The target is a bacterial FHA domain-containing protein with this sequence: MRALLLSLLIRQHMALQEKFNAKYPHAWLVWEAGAWNVPEEQNVAATRLPMMDLRDCLPAGDALCFELMGVADRGPLKLGRASHNTFVVNDATVSREQFALHPTPDGGWKVERLAQSRPVTVNGEALEAEQPRLLRTGDELKVGDVRLTFHDAPSFHARIGRIAAQVLAQAAAPPPPQR

The starting design is a helical minibinder of 73 residues: GKEELYREVERLVRRVERGDESLIEKAASLAKEALRRYPGDAEYQFEVQNLKLELKSYLVMMGQIERFYRLFQ

Here is the predicted structure of the unmutated complex.
Amino acid sequence: MRALLLSLLIRQHMALQEKFNAKYPHAWLVWEAGAWNVPEEQNVAATRLPMMDLRDCLPAGDALCFELMGVADRGPLKLGRASHNTFVVNDATVSREQFALHPTPDGGWKVERLAQSRPVTVNGEALEAEQPRLLRTGDELKVGDVRLTFHDAPSFHARIGRIAAQVLAQAAAPPPPQR
Amino acid sequence: GKEELYREVERLVRRVERGDESLIEKAASLAKEALRRYPGDAEYQFEVQNLKLELKSYLVMMGQIERFYRLFQ
């Protein structure tokens, strides 16, 4: 299970074209660009994800995409601020152990807010602790100031492909003249 | 050669992604060597830059982006 920068995936799509979909046949959870709240316990100077050569196609900045690969007998994927989670969301507004993602037999995913963790909403609706909820493509999870978007594989392929096409179109255009 | 160097960088990055953080400096060093050694091969440069960005992705997740910039200055 990997976390991959959105900008990396766009580069790969530009090179692989139609083969991108076969490389990534699984679901994703995208940590959307936005404010980053430095965790106090780390006392590390906050560094925003740097803008790559994709700046006009990613105006809010880069994002971090978590691969959701459901493997039998692995148990749930854990997400939180702490480094021992499957996916680390290193933001002060996120609990150290925030929620779990459970693969379903049909290849889907359920989200479960962990006991004692901060509130989570799914499309603005509060998620009760320890009550798993089936995710549908496009669902937005919000924890504190962090926004996460769930994608099934086709939805993610469409998202990356659209941005890749925009990058290619912008690379063919001259820079705007200075006024 | 160039293929063997790429495969070694890839192996190191995969091990880092699985949590072997003792290999981060070696992975970065070898990626830099690959980029330095074959500067005129655009396809090779592109593929090694992808591995470098995979390492960056891991370091961003771990809250260590400054370490990435130090390693690739």

The site on the target combines a helical surface (Leu8, Arg11, Gln12 and Ala15), strand residues (Arg2 to Leu5, Leu64, Phe66 and Val88) and loops that include Trp36, Gln42, Ser83 and Asn90. It is largely hydrophobic, with positive charge at Arg2 and Arg11. The binder meets it mainly through its third helix, which runs from Phe46, against the target's helix, to Met61 and Met62, near the target's Val88 and Ser83. All structures and binding outcomes here are computational predictions, not experimental measurements. Each variant is made from, and compared with, the best design so far, called the template. Mutations always refer to binder residues.

The first variant carries Ser57Val, and the modelled interface deteriorates sharply. In the template, Ser57 rests against the target's Leu4 and hydrogen-bonds to the backbone of Leu5. Valine has no hydroxyl to offer that backbone, which may be why the variant finds no reliable binding pose. The starting design remains the template.

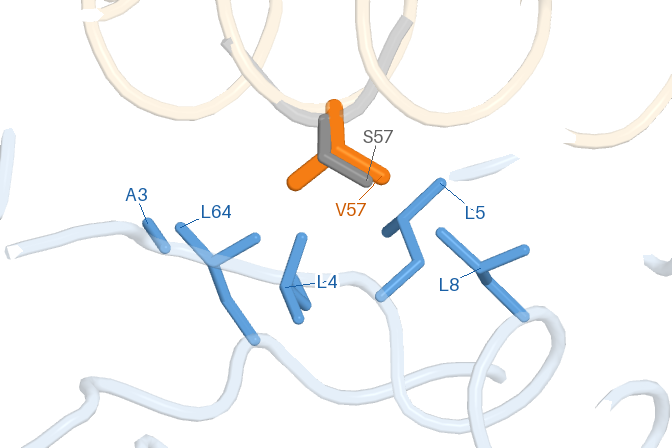
Ser57Val laid onto the earlier design's pose, with the old side chain in gray, the new one in orange and target residues, including Leu4 and Leu5, in blue. Throughout, dashed lines are the polar contacts of just the one model drawn; some don't hold up in repeat predictions, and the text doesn't count them.

With Tyr58Ile and Met61Gln together, the modelled interface again deteriorates greatly, and the binder cannot be placed with confidence. Tyr58 only grazes the target's Ala3, whereas Met61 lies among Ala3, Leu64 and Val88. A polar amide in that hydrophobic patch is the likelier problem, although the mutations are not tested separately. Both are discarded.

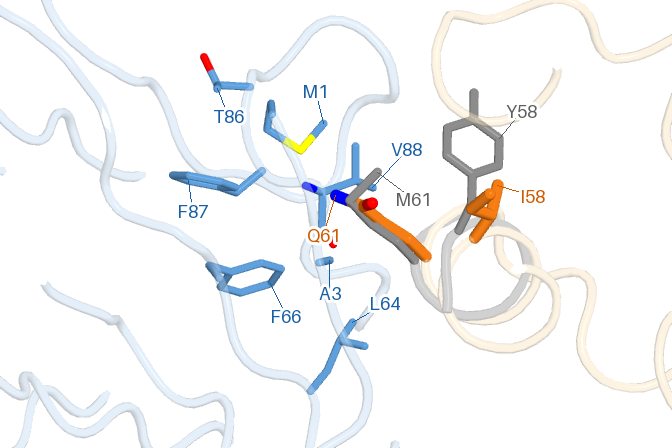
Tyr58Ile and Met61Gln near target residues Ala3, Leu64, Phe66 and Val88.

Leu53Ile causes a large deterioration of the modelled interface. Leu53 sits against the target's Leu8 and Arg11, and its isomer yields no dependable pose. Isoleucine is similarly hydrophobic but branches next to the backbone and is less favorable in a helix, so shape probably matters here. Leucine stays.

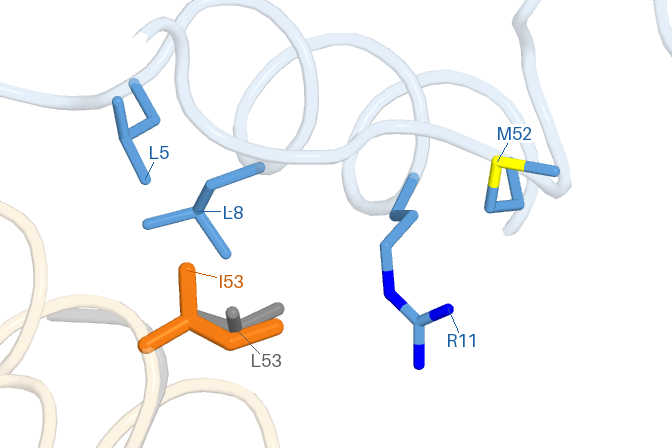
Leu53Ile beside target residues Leu5, Leu8 and Arg11.

When Asn50Asp is combined with Ser57Arg, the modelled interface deteriorates severely. The template's Asn50 hydrogen-bonds to the target's Arg11, and Ser57 to the backbone of Leu5, but the variant has no clear pose to compare. Aspartate could in principle pair with Arg11, whereas a long, charged arginine looks ill suited to the space beside Leu4. The pair is not retained.

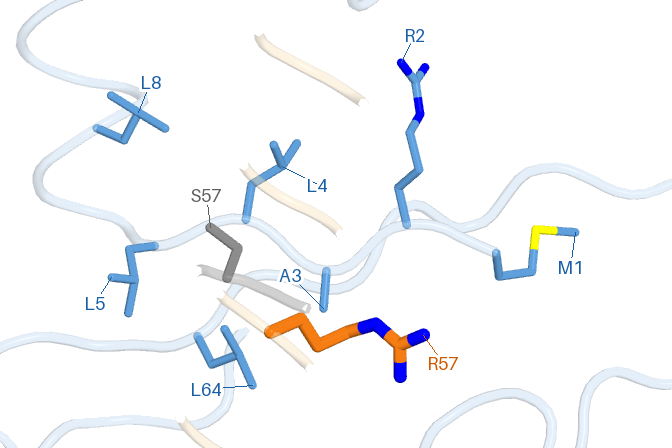
Ser57Arg with target residues Ala3, Leu4, Leu5 and Leu8.

The next mutation is Glu66Lys, and the modelled interface improves. Glu66, in the binder's fourth helix, has no consistent contact with the target, and the lysine only brushes the target's Gln42. The charge reversal may act at a distance, but the contacts do not explain the gain. This variant becomes the template.

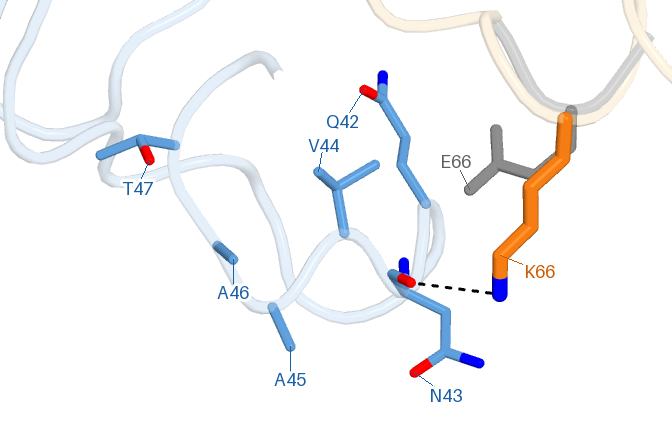
Glu66Lys and the target segment from Gln42 to Thr47.

Under Val60Ile and Met61Ile, the modelled interface deteriorates markedly. Ile60 keeps valine's contact with the target's Trp36 but loses Arg48. Ile61 keeps Ala3, Leu64 and Val88, gives up Phe66, reaches Met1 and Trp31, and forms a backbone hydrogen bond to Asn90. Elsewhere, the binder's Ser57 leaves Leu4 and bonds to the backbone of Ala3. These rearrangements suggest that the branched side chains seat the helix less well despite the new contacts. The template is unchanged.

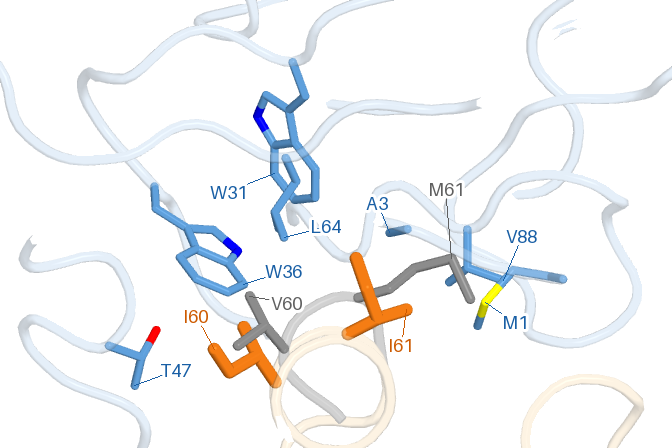
Val60Ile and Met61Ile with target residues Ala3, Trp31, Trp36, Leu64 and Val88.

A variant with Asn50Met and Gly63His shows a steep deterioration of the modelled interface. Asn50, which in the current template lies against the target's Leu8, gives way to a methionine lying on Arg11 and Gln12, and the binder's Phe46 loses its packing against Arg11. In the loop after the third helix, Gly63 scarcely meets Asn90, whereas histidine bonds to that residue's backbone and also contacts Trp36, Val38 and Gln42. Either mutation could be responsible, and neither is kept.

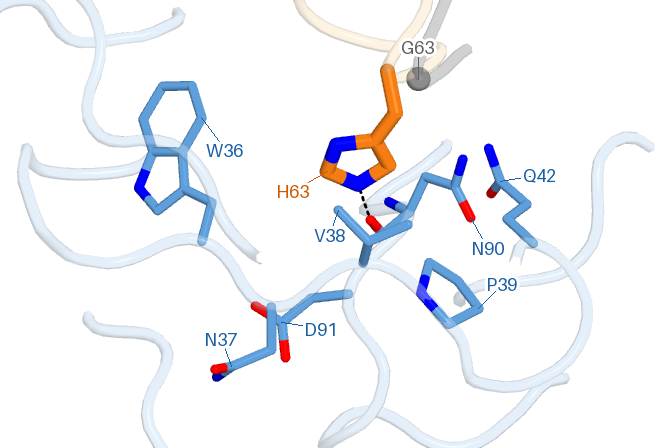
Gly63His among target residues Trp36, Val38, Gln42 and Asn90.

Gly63Gln alone also makes the modelled interface deteriorate greatly. The glutamine hydrogen-bonds to the target's Trp36 and presses against it and Asn90, but the binder shifts on the target. Glycine needs little room and permits backbone angles that other residues resist, so either crowding or a strained turn could account for this result and the histidine one. Gly63 is retained.

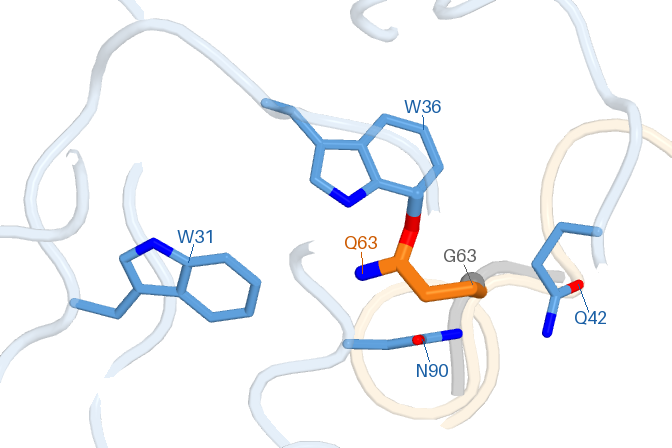
Gly63Gln next to target residues Trp36 and Asn90.

Lys56Glu and Val60Gly bring a major deterioration of the modelled interface, leaving no trustworthy pose. Lys56 lies along the target's Leu5, and Val60 against Trp36 and Arg48. Glutamate offers a shorter hydrocarbon stem, while glycine removes a side chain and tends to loosen a helix. Both may contribute, and the variant is set aside.

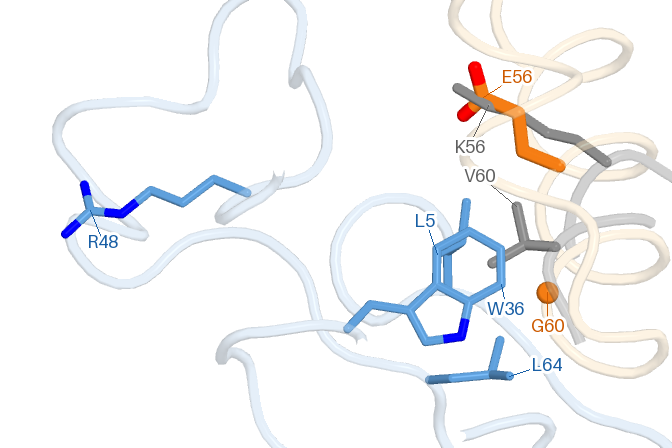
Lys56Glu and Val60Gly with target residues Leu5, Trp36 and Arg48.

Asn50Asp returns with Ile65Val, and the modelled interface improves. Where asparagine leans on the target's Leu8, aspartate forms a salt bridge with Arg11 and both packs against and hydrogen-bonds to Gln12. Ile65 has no persistent contact in the template, and Val65 only skims Asn43 and Thr47. The charge pairing is the more plausible source of the gain, though it is not isolated, and it suggests that Ser57Arg caused the earlier loss. Both mutations enter the template.

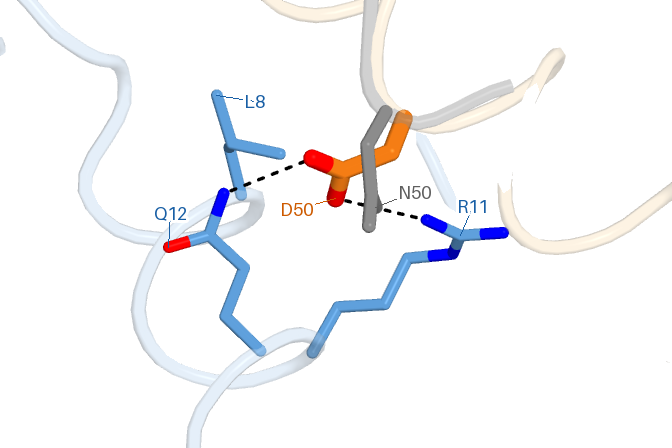
Asn50Asp facing target residues Leu8, Arg11 and Gln12.

On introducing Lys56Trp and Ser57Ile, the modelled interface deteriorates drastically and no convincing pose remains. Both original residues engage the target's Leu5, the lysine by packing and the serine through its hydrogen bond. Tryptophan may be too bulky, and isoleucine lacks the hydroxyl just as valine does. Neither goes forward.

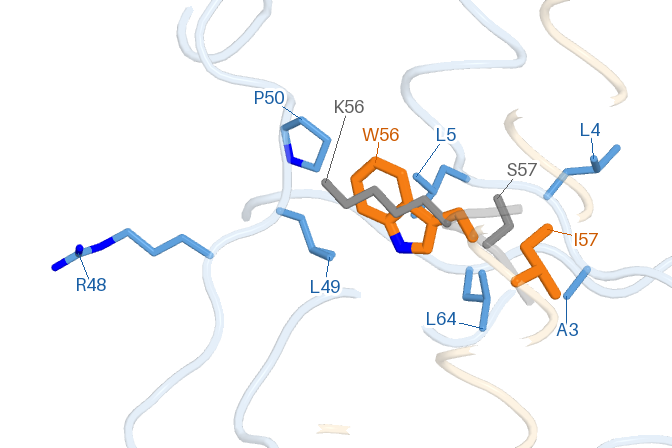
Lys56Trp and Ser57Ile with target residues Leu4, Leu5 and Leu64.

For Asp50Glu with Ser57Pro, the result is a heavy deterioration of the modelled interface. Glutamate still bonds to the target's Gln12 and touches Leu8, but the salt bridge to Arg11 is gone. Proline contacts Ala3, Leu4, Leu5 and Leu64, yet cannot donate a hydrogen bond and may distort the helix. Contacts are also lost along that helix: Leu53 with the target's Arg11, Glu54 with Arg2 and Met61 with Leu64. The template stands.

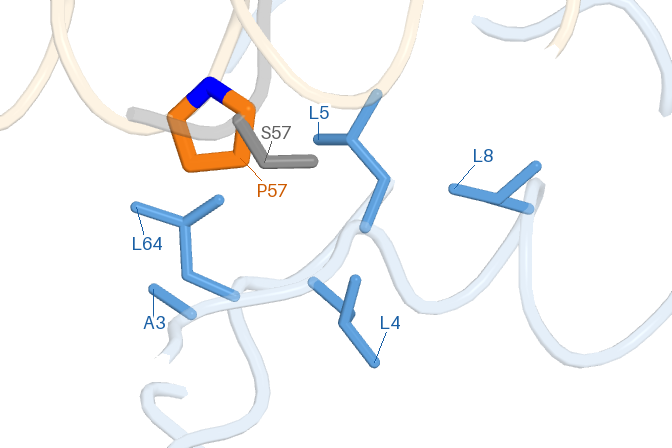
Ser57Pro against target residues Ala3, Leu4, Leu5 and Leu64.

With Glu17Gln and Gln49Asp, the modelled interface improves. Position 17, in the first helix, rests on the target's Arg2 before and after the change, and position 49 stays only marginally in contact with Arg11. The binder's Glu54 gains packing against Leu4. Negative charge near Arg11 may help, but these small differences do not clearly explain the result. The pair is carried forward.

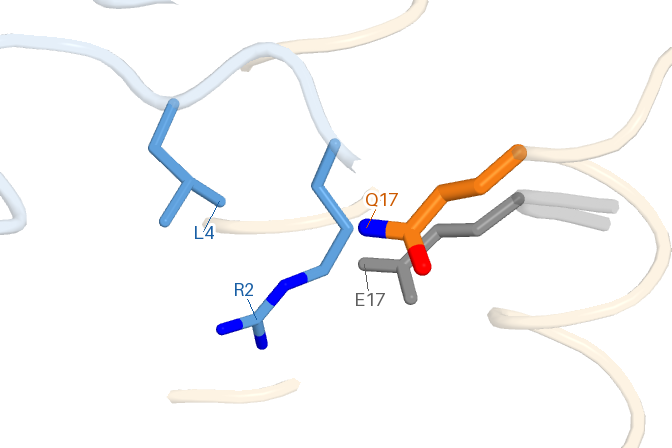
Glu17Gln beside target residues Arg2 and Leu4.

Phe46Ala and Glu54Asp make the modelled interface deteriorate substantially, to the point that the pose is uncertain. Phe46 covers the target's Arg11 and Ala15, and its backbone hydrogen-bonds to Arg11. Glu54 forms a salt bridge with Arg2 and lies against Leu4. Shortening both side chains probably weakens separate anchors, in unknown proportion, and the variant is dropped.

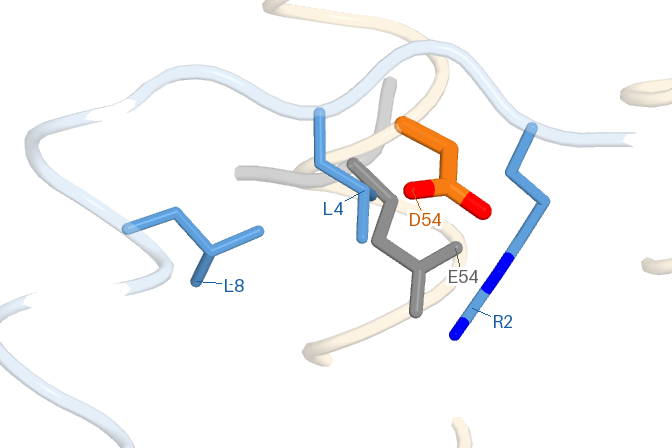
Glu54Asp with target residues Arg2, Leu4 and Leu8.

Combining Phe46Ile with Ser57Ala produces a pronounced deterioration of the modelled interface. Isoleucine hardly reaches the target's Arg11 and loses Ala15. Alanine fits against Leu4 and Leu5 but makes no hydrogen bond to the Leu5 backbone. The binder's Asp49 gains a salt bridge with Arg11, while Asp50 loses Gln12 and Leu53 loses Arg11. Loss of the aromatic ring, the hydroxyl or both is the likely cause, and the template is kept.

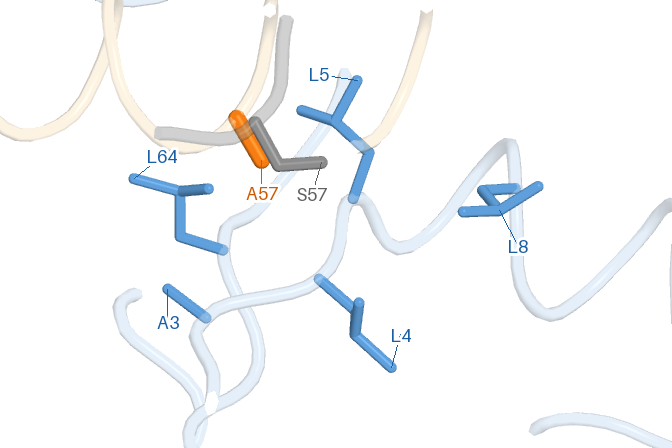
Ser57Ala near target residues Leu4, Leu5 and Leu8.

The best design overall carries Glu17Gln, Gln49Asp, Asn50Asp, Ile65Val and Glu66Lys. Its modelled interface is greatly improved over the start and is predicted with confidence. Its sequence is: GKEELYREVERLVRRVQRGDESLIEKAASLAKEALRRYPGDAEYQFEVDDLKLELKSYLVMMGQVKRFYRLFQ

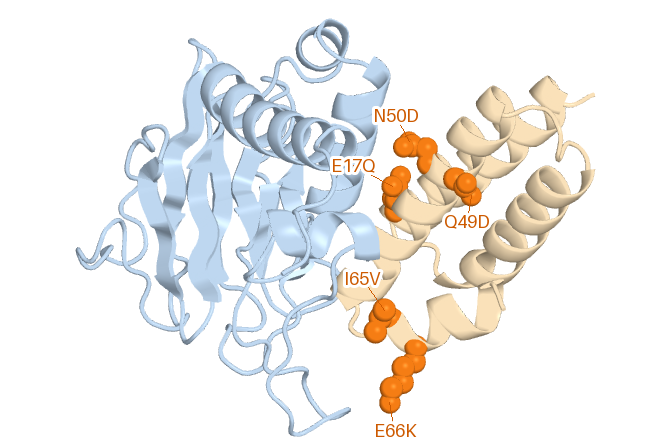
The final complex, with the target in pale blue, the binder in pale orange and side chains that differ from the start as orange spheres.

For this target, the predictions favor a helix that lays well-fitted hydrophobic groups on the site and presents an acid to each of Arg2 and Arg11. On the binder, this means an aromatic ring at 46 over the target's Arg11 and Ala15, aspartate at 50 for Arg11 and Gln12, leucine at 53 on Leu8, and glutamate at 54 reaching Arg2. Position 57 appears to need serine's small hydroxyl-bearing side chain for the Leu5 backbone, since every variant that replaces it deteriorates. Further along, the favored design keeps Lys56 on the target's Leu5, Val60 on Leu5 and Trp36, and methionines at 61 and 62 on Val88, followed by glycine at 63. The peripheral Lys66 is favored on its own, and Gln17, Asp49 and Val65 only as members of pairs.

The predictions argue against beta-branched replacements at 53 and 57 and against a side chain at 63. On the weaker evidence of paired mutations, they also discourage shortening 46 or 54, lengthening 50, or altering 56, 60 or 61. Added contacts are not expected to help when they displace the helix or cost it its existing polar anchors.